Side-chain choices in an antibody Fv against a Hyphomicrobiales toxin

The starting design was an antibody Fv that sat across a mostly helical face of a toxin from Hyphomicrobiales, with both chains in contact. All structures and binding effects described here were inferred by computation, and none was observed experimentally.

Target sequence: MRFDGYQLTPLAEADLEEIWVYTLNEWSLEQANSYINNVIDAFEGLRDGSKRDRPTDIRSGYLKYAVGSHVIYFWEDANSLIVVRILHGRMDVGRYL

Starting design: VH: QVQLQESGPGLVKPSETLSLTCTVSGFISKNLIVHWVRQAPGKGLEWLGVIFYDGIKYYNTPFTSRLTISVDTSKNQFSLKLSSVTAADTAVYYCARLDPIRNSHWGQGTLVTVSS VL: EIVLTQSPDFQSVTPKEKVTITCRASQSVSILLHWYQQKPDQSPKLLIKHISTLVSGIPSRFSGSGSGTDFTLTINSLEAEDAATYYCQQNFELPVTFGQGTKLEIK

The two are predicted to dock like this:
């Protein structure tokens, strides 16, 4: 077990909500729910250490993990995984971090 | 800081139409989604339907013939109409955000009694 | 339609004791299972979202666990203020559904 728990920042929660609304509008409620379930499942896999992250070039201490078309950006605080942003893989990360 | 408040007449006669308004304040998002839920006295929670800010809506199947949900975005008001009511429609009616991501937020509820 | 069945329907409990309430779904709801507390004449209050995520401001004596179809709400050391009705809720698919409720009273 790599972290004791995880939390989302208000910006990360907003990011996930935007992903859900976008997916709902472009596809379906079932697909939107399935997609956010996969993203939240990735949080748990990162927390327990079963999923492997990568360091970022943007800021020291930030880690990333790709899920679907998005990238989870996070760091560790007091043995908790802190999800900072969830951005589309084609976005300019420097503008949003 | 989203606040939801239900309003409407507390007494409705059988066979008439129940009409409620949910006024939303403090909202800052075009992604606002409003659900309607009711609770008969001493009973559990029953989902009625959902409407999105752009007017797309989904109804619970038993209510599809009697229920109309709408939104007036210029007033941030959401409306519910339930036609042909009976005593079985007596309940506290809530409007709520039941977002699968953000924390849910509920209005205080309004009791509607269907009685002659 | 996904049916959520809670157990027990009613429980009378001594303060400081541990309380366990279960919710069983008729099919998988993945992680989209949430717990509410409702006191008389009040709207429902969210306690836990996504099976186990404690909502900010909710006492740490509340916890949630489970997966797929079987879920549990636990109150580790019951306080008098915890007397309420508790509901599980899923929004994995429409219609949104709630469990029938578990009424908790303090002896």
């Amino acid at each position: 077990m790599r972290f004791d728990g995880y939390q989302l920042t208000p910006l990360a929660e907003a990011d996930l909500e935007e992903i859900w609304v976008y997916t709902l509008n472009e596809w379906s409620l079932e697909q939107a729910n399935s997609y956010i379930n996969n993203v939240i499942d990735a949080f748990e896999g990162l927390r327990d250490g079963s999923k492997r992250d990568r360091p970022t070039d943007i800021r020291s201490g930030y880690l990333k993990y790709a899920v679907g078309s998005h990238v989870i950006y996070f760091w560790e605080d007091a043995n908790s995984l802190i999800v900072v942003r969830i951005l589309h893989g084609r976005m300019d990360v420097g503008r949003y971090l | 800081q989203v606040q939801l408040q239900e309003s409407g007449p507390g007494l409705v006669k059988p066979s008439e139409t129940l009409s409620l308004t949910c006024t939303v304040s403090g909202f800052i998002s075009k992604n606002l989604i409003v659900h309607w839920v009711r609770q008969a006295p001493g009973k559990g929670l029953e989902w009625l339907g959902v409407i999105f800010y752009d007017g797309i809506k989904y109804y619970n199947t038993p209510f599809t013939s009697r229920l109309t949900i709408s939104v007036d975005t210029s007033k941030n008001q959401f409306s519910l109409k339930l036609s042909s009511v009976t005593a079985a429609d007596t309940a506290v009616y809530y409007c709520a955000r039941l977002d699968p991501i953000r924390n849910s937020h509920w209005g205080q509820g309004t009791l509607v009694t269907v009685s002659s | 339609e996904i049916v959520l069945t809670q157990s027990p329907d009613f429980q009378s409990v001594t303060p400081k004791e541990k309380v366990t309430i279960t919710c069983r779904a008729s099919q998988s709801v993945s992680i989209l299972l949430h717990w509410y507390q409702q006191k008389p004449d009040q709207s429902p209050k969210l306690l836990i979202k996504h099976i186990s995520t404690l909502v900010s401001g909710i006492p740490s004596r509340f916890s949630g666990s489970g997966s797929g179809t079987d879920f549990t709400l636990t109150i580790n050391s019951l306080e008098a203020e915890d007397a309420a009705t508790y509901y599980c809720q899923q929004n994995f698919e429409l219609p949104v559904t709630f469990g029938q409720g578990t009424k908790l009273e303090i002896k």

Numbering is sequential along each chain, not by an antibody scheme, and binder residues are labelled heavy or light. Heavy I33, F52 and P100 gathered around target W20, while heavy I101 lay against target L16 and I36. Next to this hydrophobic patch, target E17 formed salt bridges with heavy R97 and R102 and had heavy D99 close by. Light K49 paired with target E13, and the light loops covered target L29, N33, N37 and I40.

The first mutant, heavy I33F + heavy D99S, was far superior to the start by the score. In CDR-H1, the isoleucine had reached only target W20, whereas the phenylalanine spread over E17, W20 and V21. In CDR-H3, serine replaced a negative charge beside target E17 with a hydrogen bond to it. Broader packing and relief of repulsion both plausibly helped, but their shares could not be separated here. This mutant became the baseline, the running best on which further edits were made.

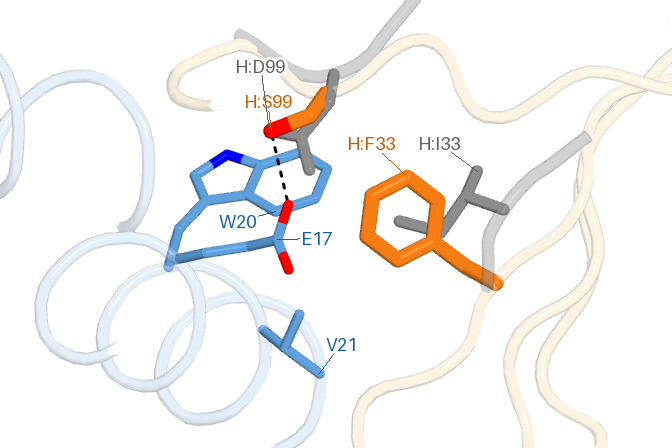
Heavy I33F + heavy D99S with target E17, W20 and V21, showing old side chains in gray, new ones in orange and target residues in blue. Each close-up shows one of several predicted models, with close polar atoms joined by dashes; the discussion ignores those that don't recur across predictions.

Heavy I101V came out about level with the baseline and was not kept. The isoleucine in CDR-H3 had been touching target E13, L16, E17, W20 and I36, and the shorter valine held only L16 and E17. Light L32 meanwhile picked up target N33. The isoleucine's extra reach was apparently dispensable.

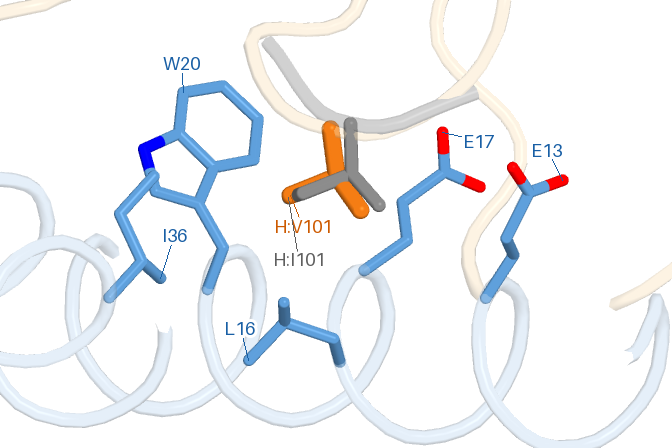
Heavy I101V with target E13, L16, E17, W20 and I36.

With heavy N31F + light F92T, the score again hardly moved, and the baseline stayed. The new heavy-chain ring kept the contact with target E18 and added V21, although heavy I101 slipped off target W20. Light T92 made the same hydrogen bond to target N33 as the phenylalanine had, which makes sense for a bond involving the backbone.

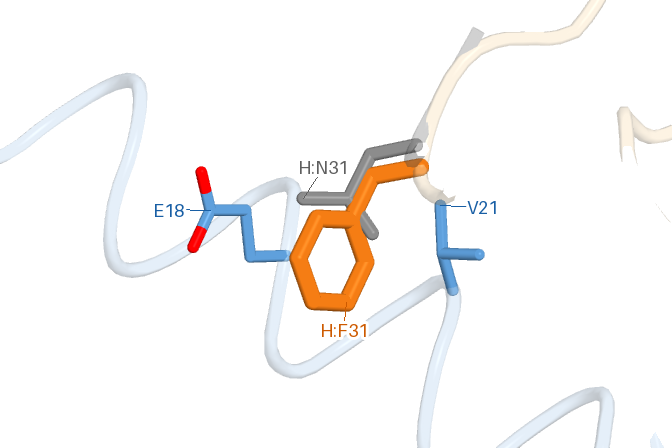
Heavy N31F beside target E18 and V21.

Heavy F33D + light F92N was inferior by the score and was dropped. Aspartate gave up the ring's packing against target E17, W20 and V21 and put a negative charge near E17, which also lost its hydrogen bond from heavy S99. Light N92 added a hydrogen bond to target N37, and heavy R102 gained a salt bridge to target E13. The aspartate looked the likelier cause of the decline, though it was not tested alone.

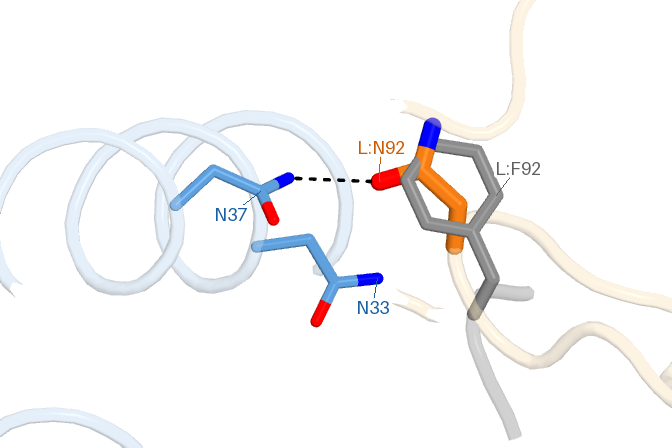
Light F92N with target N33 and N37.

Light E93D made no real difference and was left out. The glutamate in CDR-L3 had only grazed target L29 and N33, and the aspartate still brushed L29. Shortening a peripheral side chain while keeping its charge presumably gave the target little to respond to.

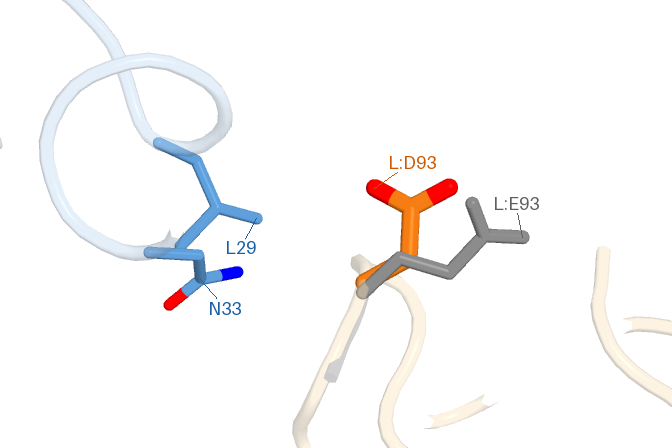
Light E93D near target L29 and N33.

By the score, heavy I101E was far inferior to the baseline. The mutant could not be placed reliably on the target, so its contacts were unknown. The isoleucine had sat among hydrophobic target L16, W20 and I36, with E13 and E17 alongside. A glutamate there would probably have had to shed water while facing like charges, a costly combination.

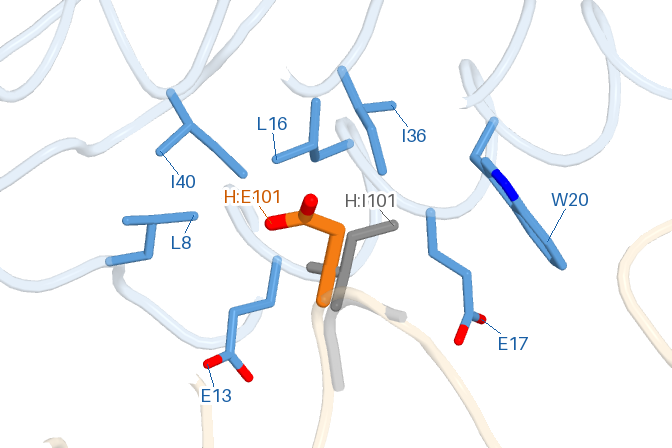
Heavy I101E laid onto the earlier design's pose, with target L8, E13, L16, E17, W20, I36 and I40.

Heavy D54S proved superior by the score and joined the baseline. This CDR-H2 position hydrogen-bonded to target N25 both before and after, so the contacts did not explain the gain. One possibility is that a small neutral hydroxyl served the same partner without the cost of partly burying a charge.

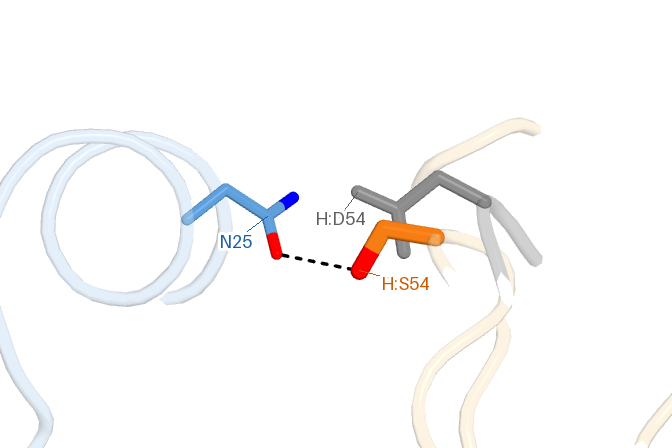
Heavy D54S next to target N25.

Against that updated baseline, heavy F52R was far inferior by the score. The phenylalanine in CDR-H2 had rested on target W20 and L24, and arginine exchanged that packing for a hydrogen bond to N25. Heavy F33 was disturbed too, losing target E17 and V21 while gaining L24. A polar contact seemed a poor substitute for a ring covering hydrophobic surface, even with some new light-chain contacts.

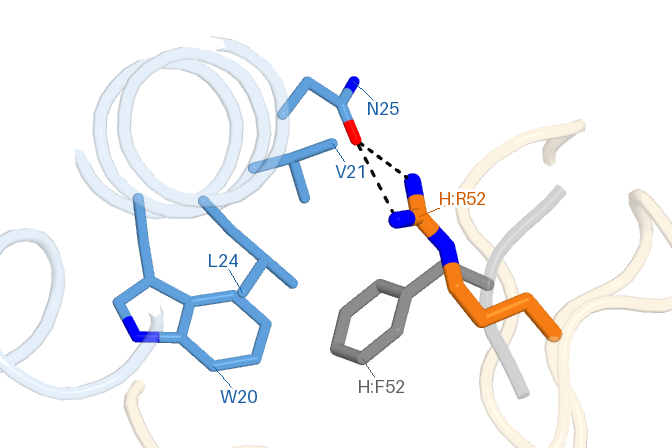
Heavy F52R with target W20, V21, L24 and N25.

The heavy I56L mutant roughly tied with the baseline, so isoleucine stayed. Leucine kept the CDR-H2 contact with target L24 and let go of N25. Either branched hydrophobic side chain appeared adequate for covering L24.

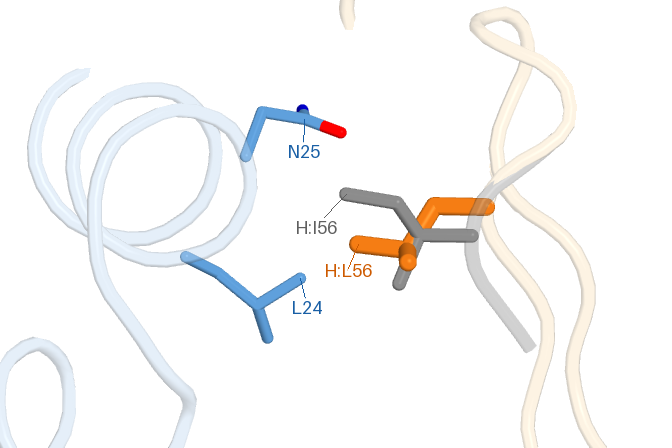
Heavy I56L beside target L24 and N25.

Heavy R102H gave a mutant that was far inferior by the score. The arginine in CDR-H3 had stretched along target E13, A14 and E17 and formed a salt bridge with E17. Histidine still touched and hydrogen-bonded to both glutamates, but the salt bridge and the A14 contact were gone. Being shorter and mostly uncharged at neutral pH, it probably complemented this acidic patch much less well.

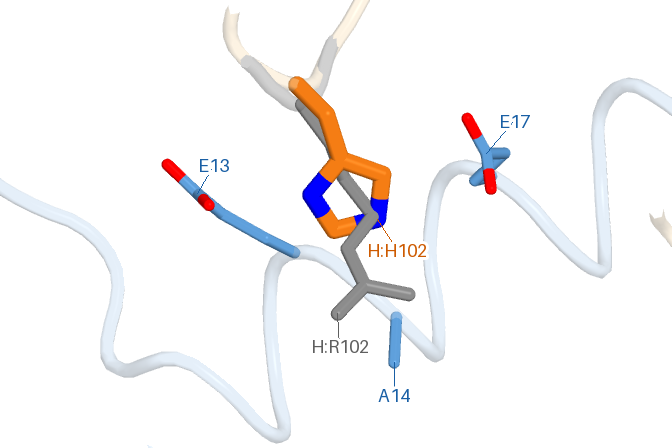
Heavy R102H with target E13, A14 and E17.

Heavy F33V was also inferior by the score, and by a wide margin. Where the phenylalanine had lain across target E17, W20 and V21, valine only skimmed W20 and V21. As a single edit, it suggested that hydrophobic character was not enough here without the size and reach of the ring.

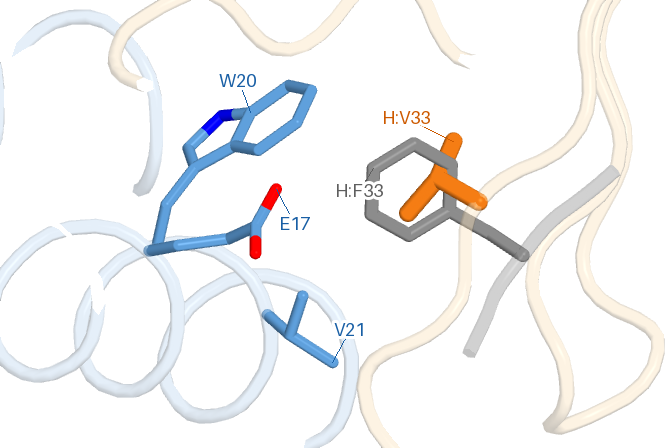
Heavy F33V with target E17, W20 and V21.

The score rated heavy S99Y far inferior to the baseline. Tyrosine pressed against target E17 in place of the serine's hydrogen bond. Its loop neighbours lost contacts as well, heavy P100 with target I36 and heavy I101 with target E17. Both side chains carry a hydroxyl, so the likely trouble was bulk that misplaced this group and unsettled CDR-H3.

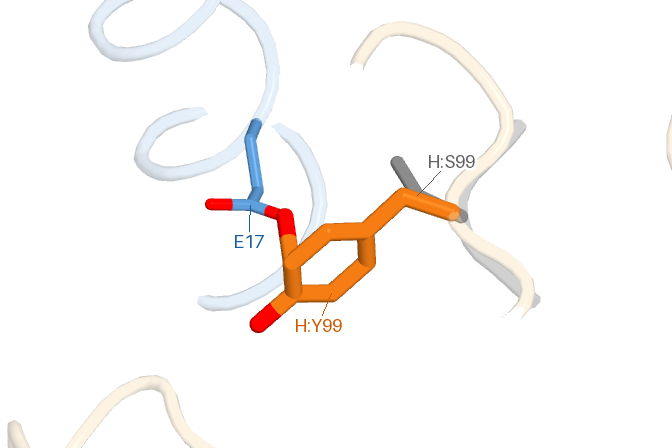
Heavy S99Y next to target E17.

Light F92V left the score essentially unchanged and was not adopted. The backbone hydrogen bond to target N33 survived, as it had with threonine and asparagine, while heavy N31 lost touch with target E18. The aromatic ring at this light-chain position seemed to contribute little.

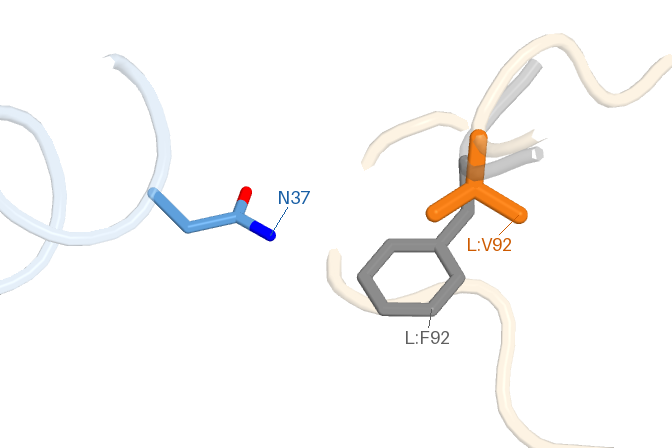
Light F92V near target N37.

Heavy I101L was superior by the score and was carried into the baseline. Leucine kept target L16 and E17 but gave up the isoleucine's contacts with E13 and W20. Elsewhere, light L32 gained target I40 and light H50 gained target E13, while heavy P100 left target I36 and light F92 lost its hydrogen bond to target N33. Valine had touched the same target residues as leucine without benefit, so the gain may have come from leucine's shape letting the surrounding interface settle differently.

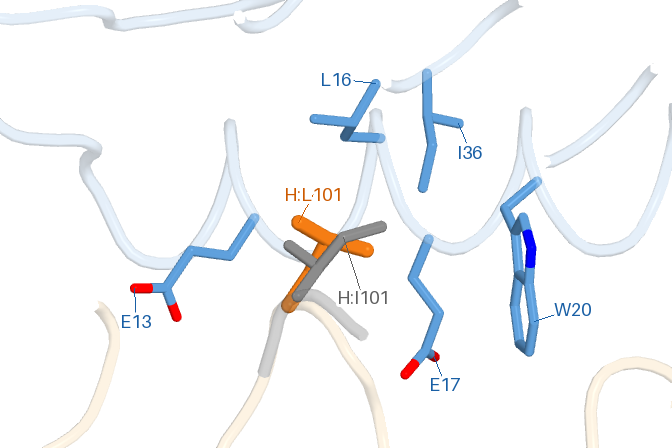
Heavy I101L with target E13, L16, E17, W20 and I36.

Made on that baseline, heavy F33N came out far inferior by the score. Asparagine made only glancing contact with target E17 and W20, where the ring had covered both along with V21. Light L32 and H50 lost their recently gained contacts, and new ones, including heavy F52 on target V21, did not compensate. As with valine, a smaller side chain seemed unable to fill the space.

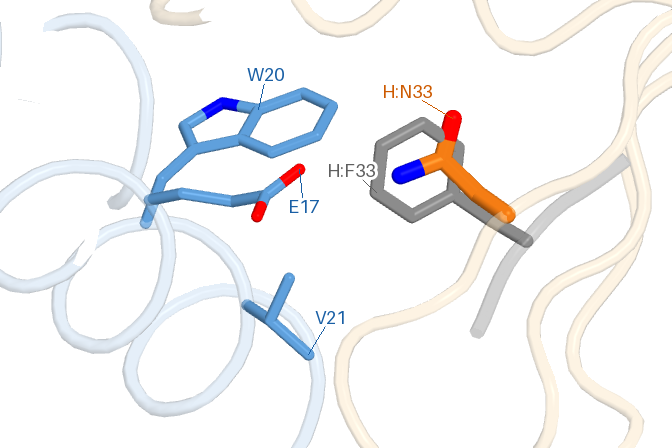
Heavy F33N with target E17, W20 and V21.

For heavy I56L + light S30E, the result by the score was far inferior to the baseline. Heavy L56 lay on target L24 just as the isoleucine had. In CDR-L1, a serine that scarcely reached target I40 became a glutamate close to the like charge of target D41. Light L32, H50 and F92 lost their packing against target I40, E13 and N37, respectively. Because heavy I56L alone had been neutral on an earlier baseline, repulsion from the glutamate was the more probable cause.

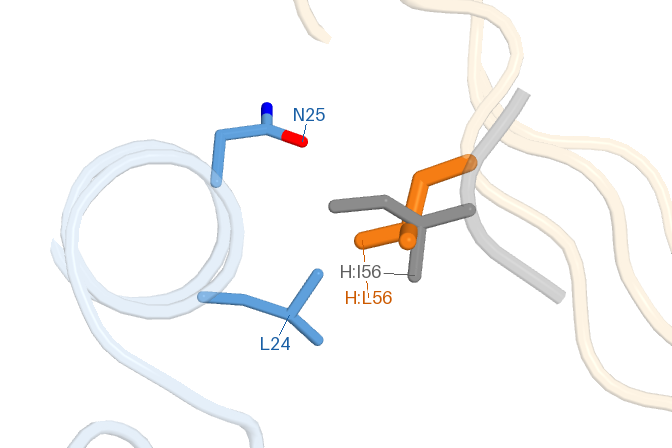
Heavy I56L with target L24 and N25.

The best design overall was the start with heavy I33F + D54S + D99S + I101L and an unchanged light chain. It was far superior to the start by the score, and its interface was predicted with confidence.

Final design: VH: QVQLQESGPGLVKPSETLSLTCTVSGFISKNLFVHWVRQAPGKGLEWLGVIFYSGIKYYNTPFTSRLTISVDTSKNQFSLKLSSVTAADTAVYYCARLSPLRNSHWGQGTLVTVSS VL: EIVLTQSPDFQSVTPKEKVTITCRASQSVSILLHWYQQKPDQSPKLLIKHISTLVSGIPSRFSGSGSGTDFTLTINSLEAEDAATYYCQQNFELPVTFGQGTKLEIK

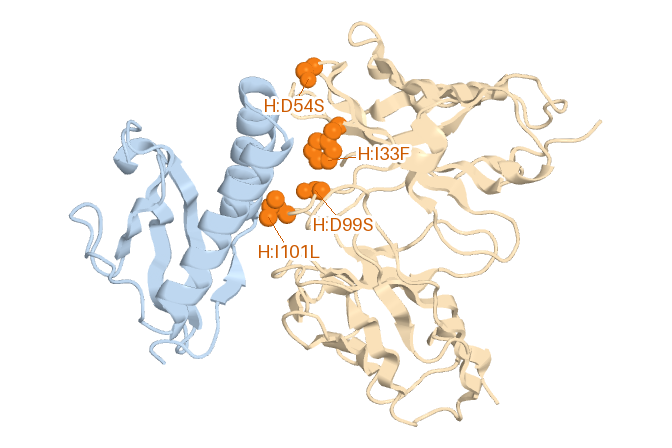
The whole final complex, with the target in pale blue, the binder in pale orange and side chains that differ from the start as orange spheres.

Taken together, the predictions favored a binder that covered the target's hydrophobic patch and complemented the acids beside it. Over target W20, V21 and L24, that meant phenylalanines at heavy 33 and 52. Around target E13 and E17, it meant arginine at heavy 102 and a small neutral hydrogen-bond donor, serine, at heavy 99, alongside salt bridges from heavy R97 and light K49, which were never varied. Heavy 101 called for an aliphatic side chain against target L16, with leucine the best of those tried, and heavy 54 did better with serine than aspartate opposite target N25.

Heavy 31 and 56 and light 92 and 93 tolerated some change without improving. The things to avoid, for predicted binding, were smaller or charged replacements for the heavy-chain phenylalanines, bulk at heavy 99, loss of the positive charge at heavy 102, and acidic side chains near target E13, E17 or, probably, D41.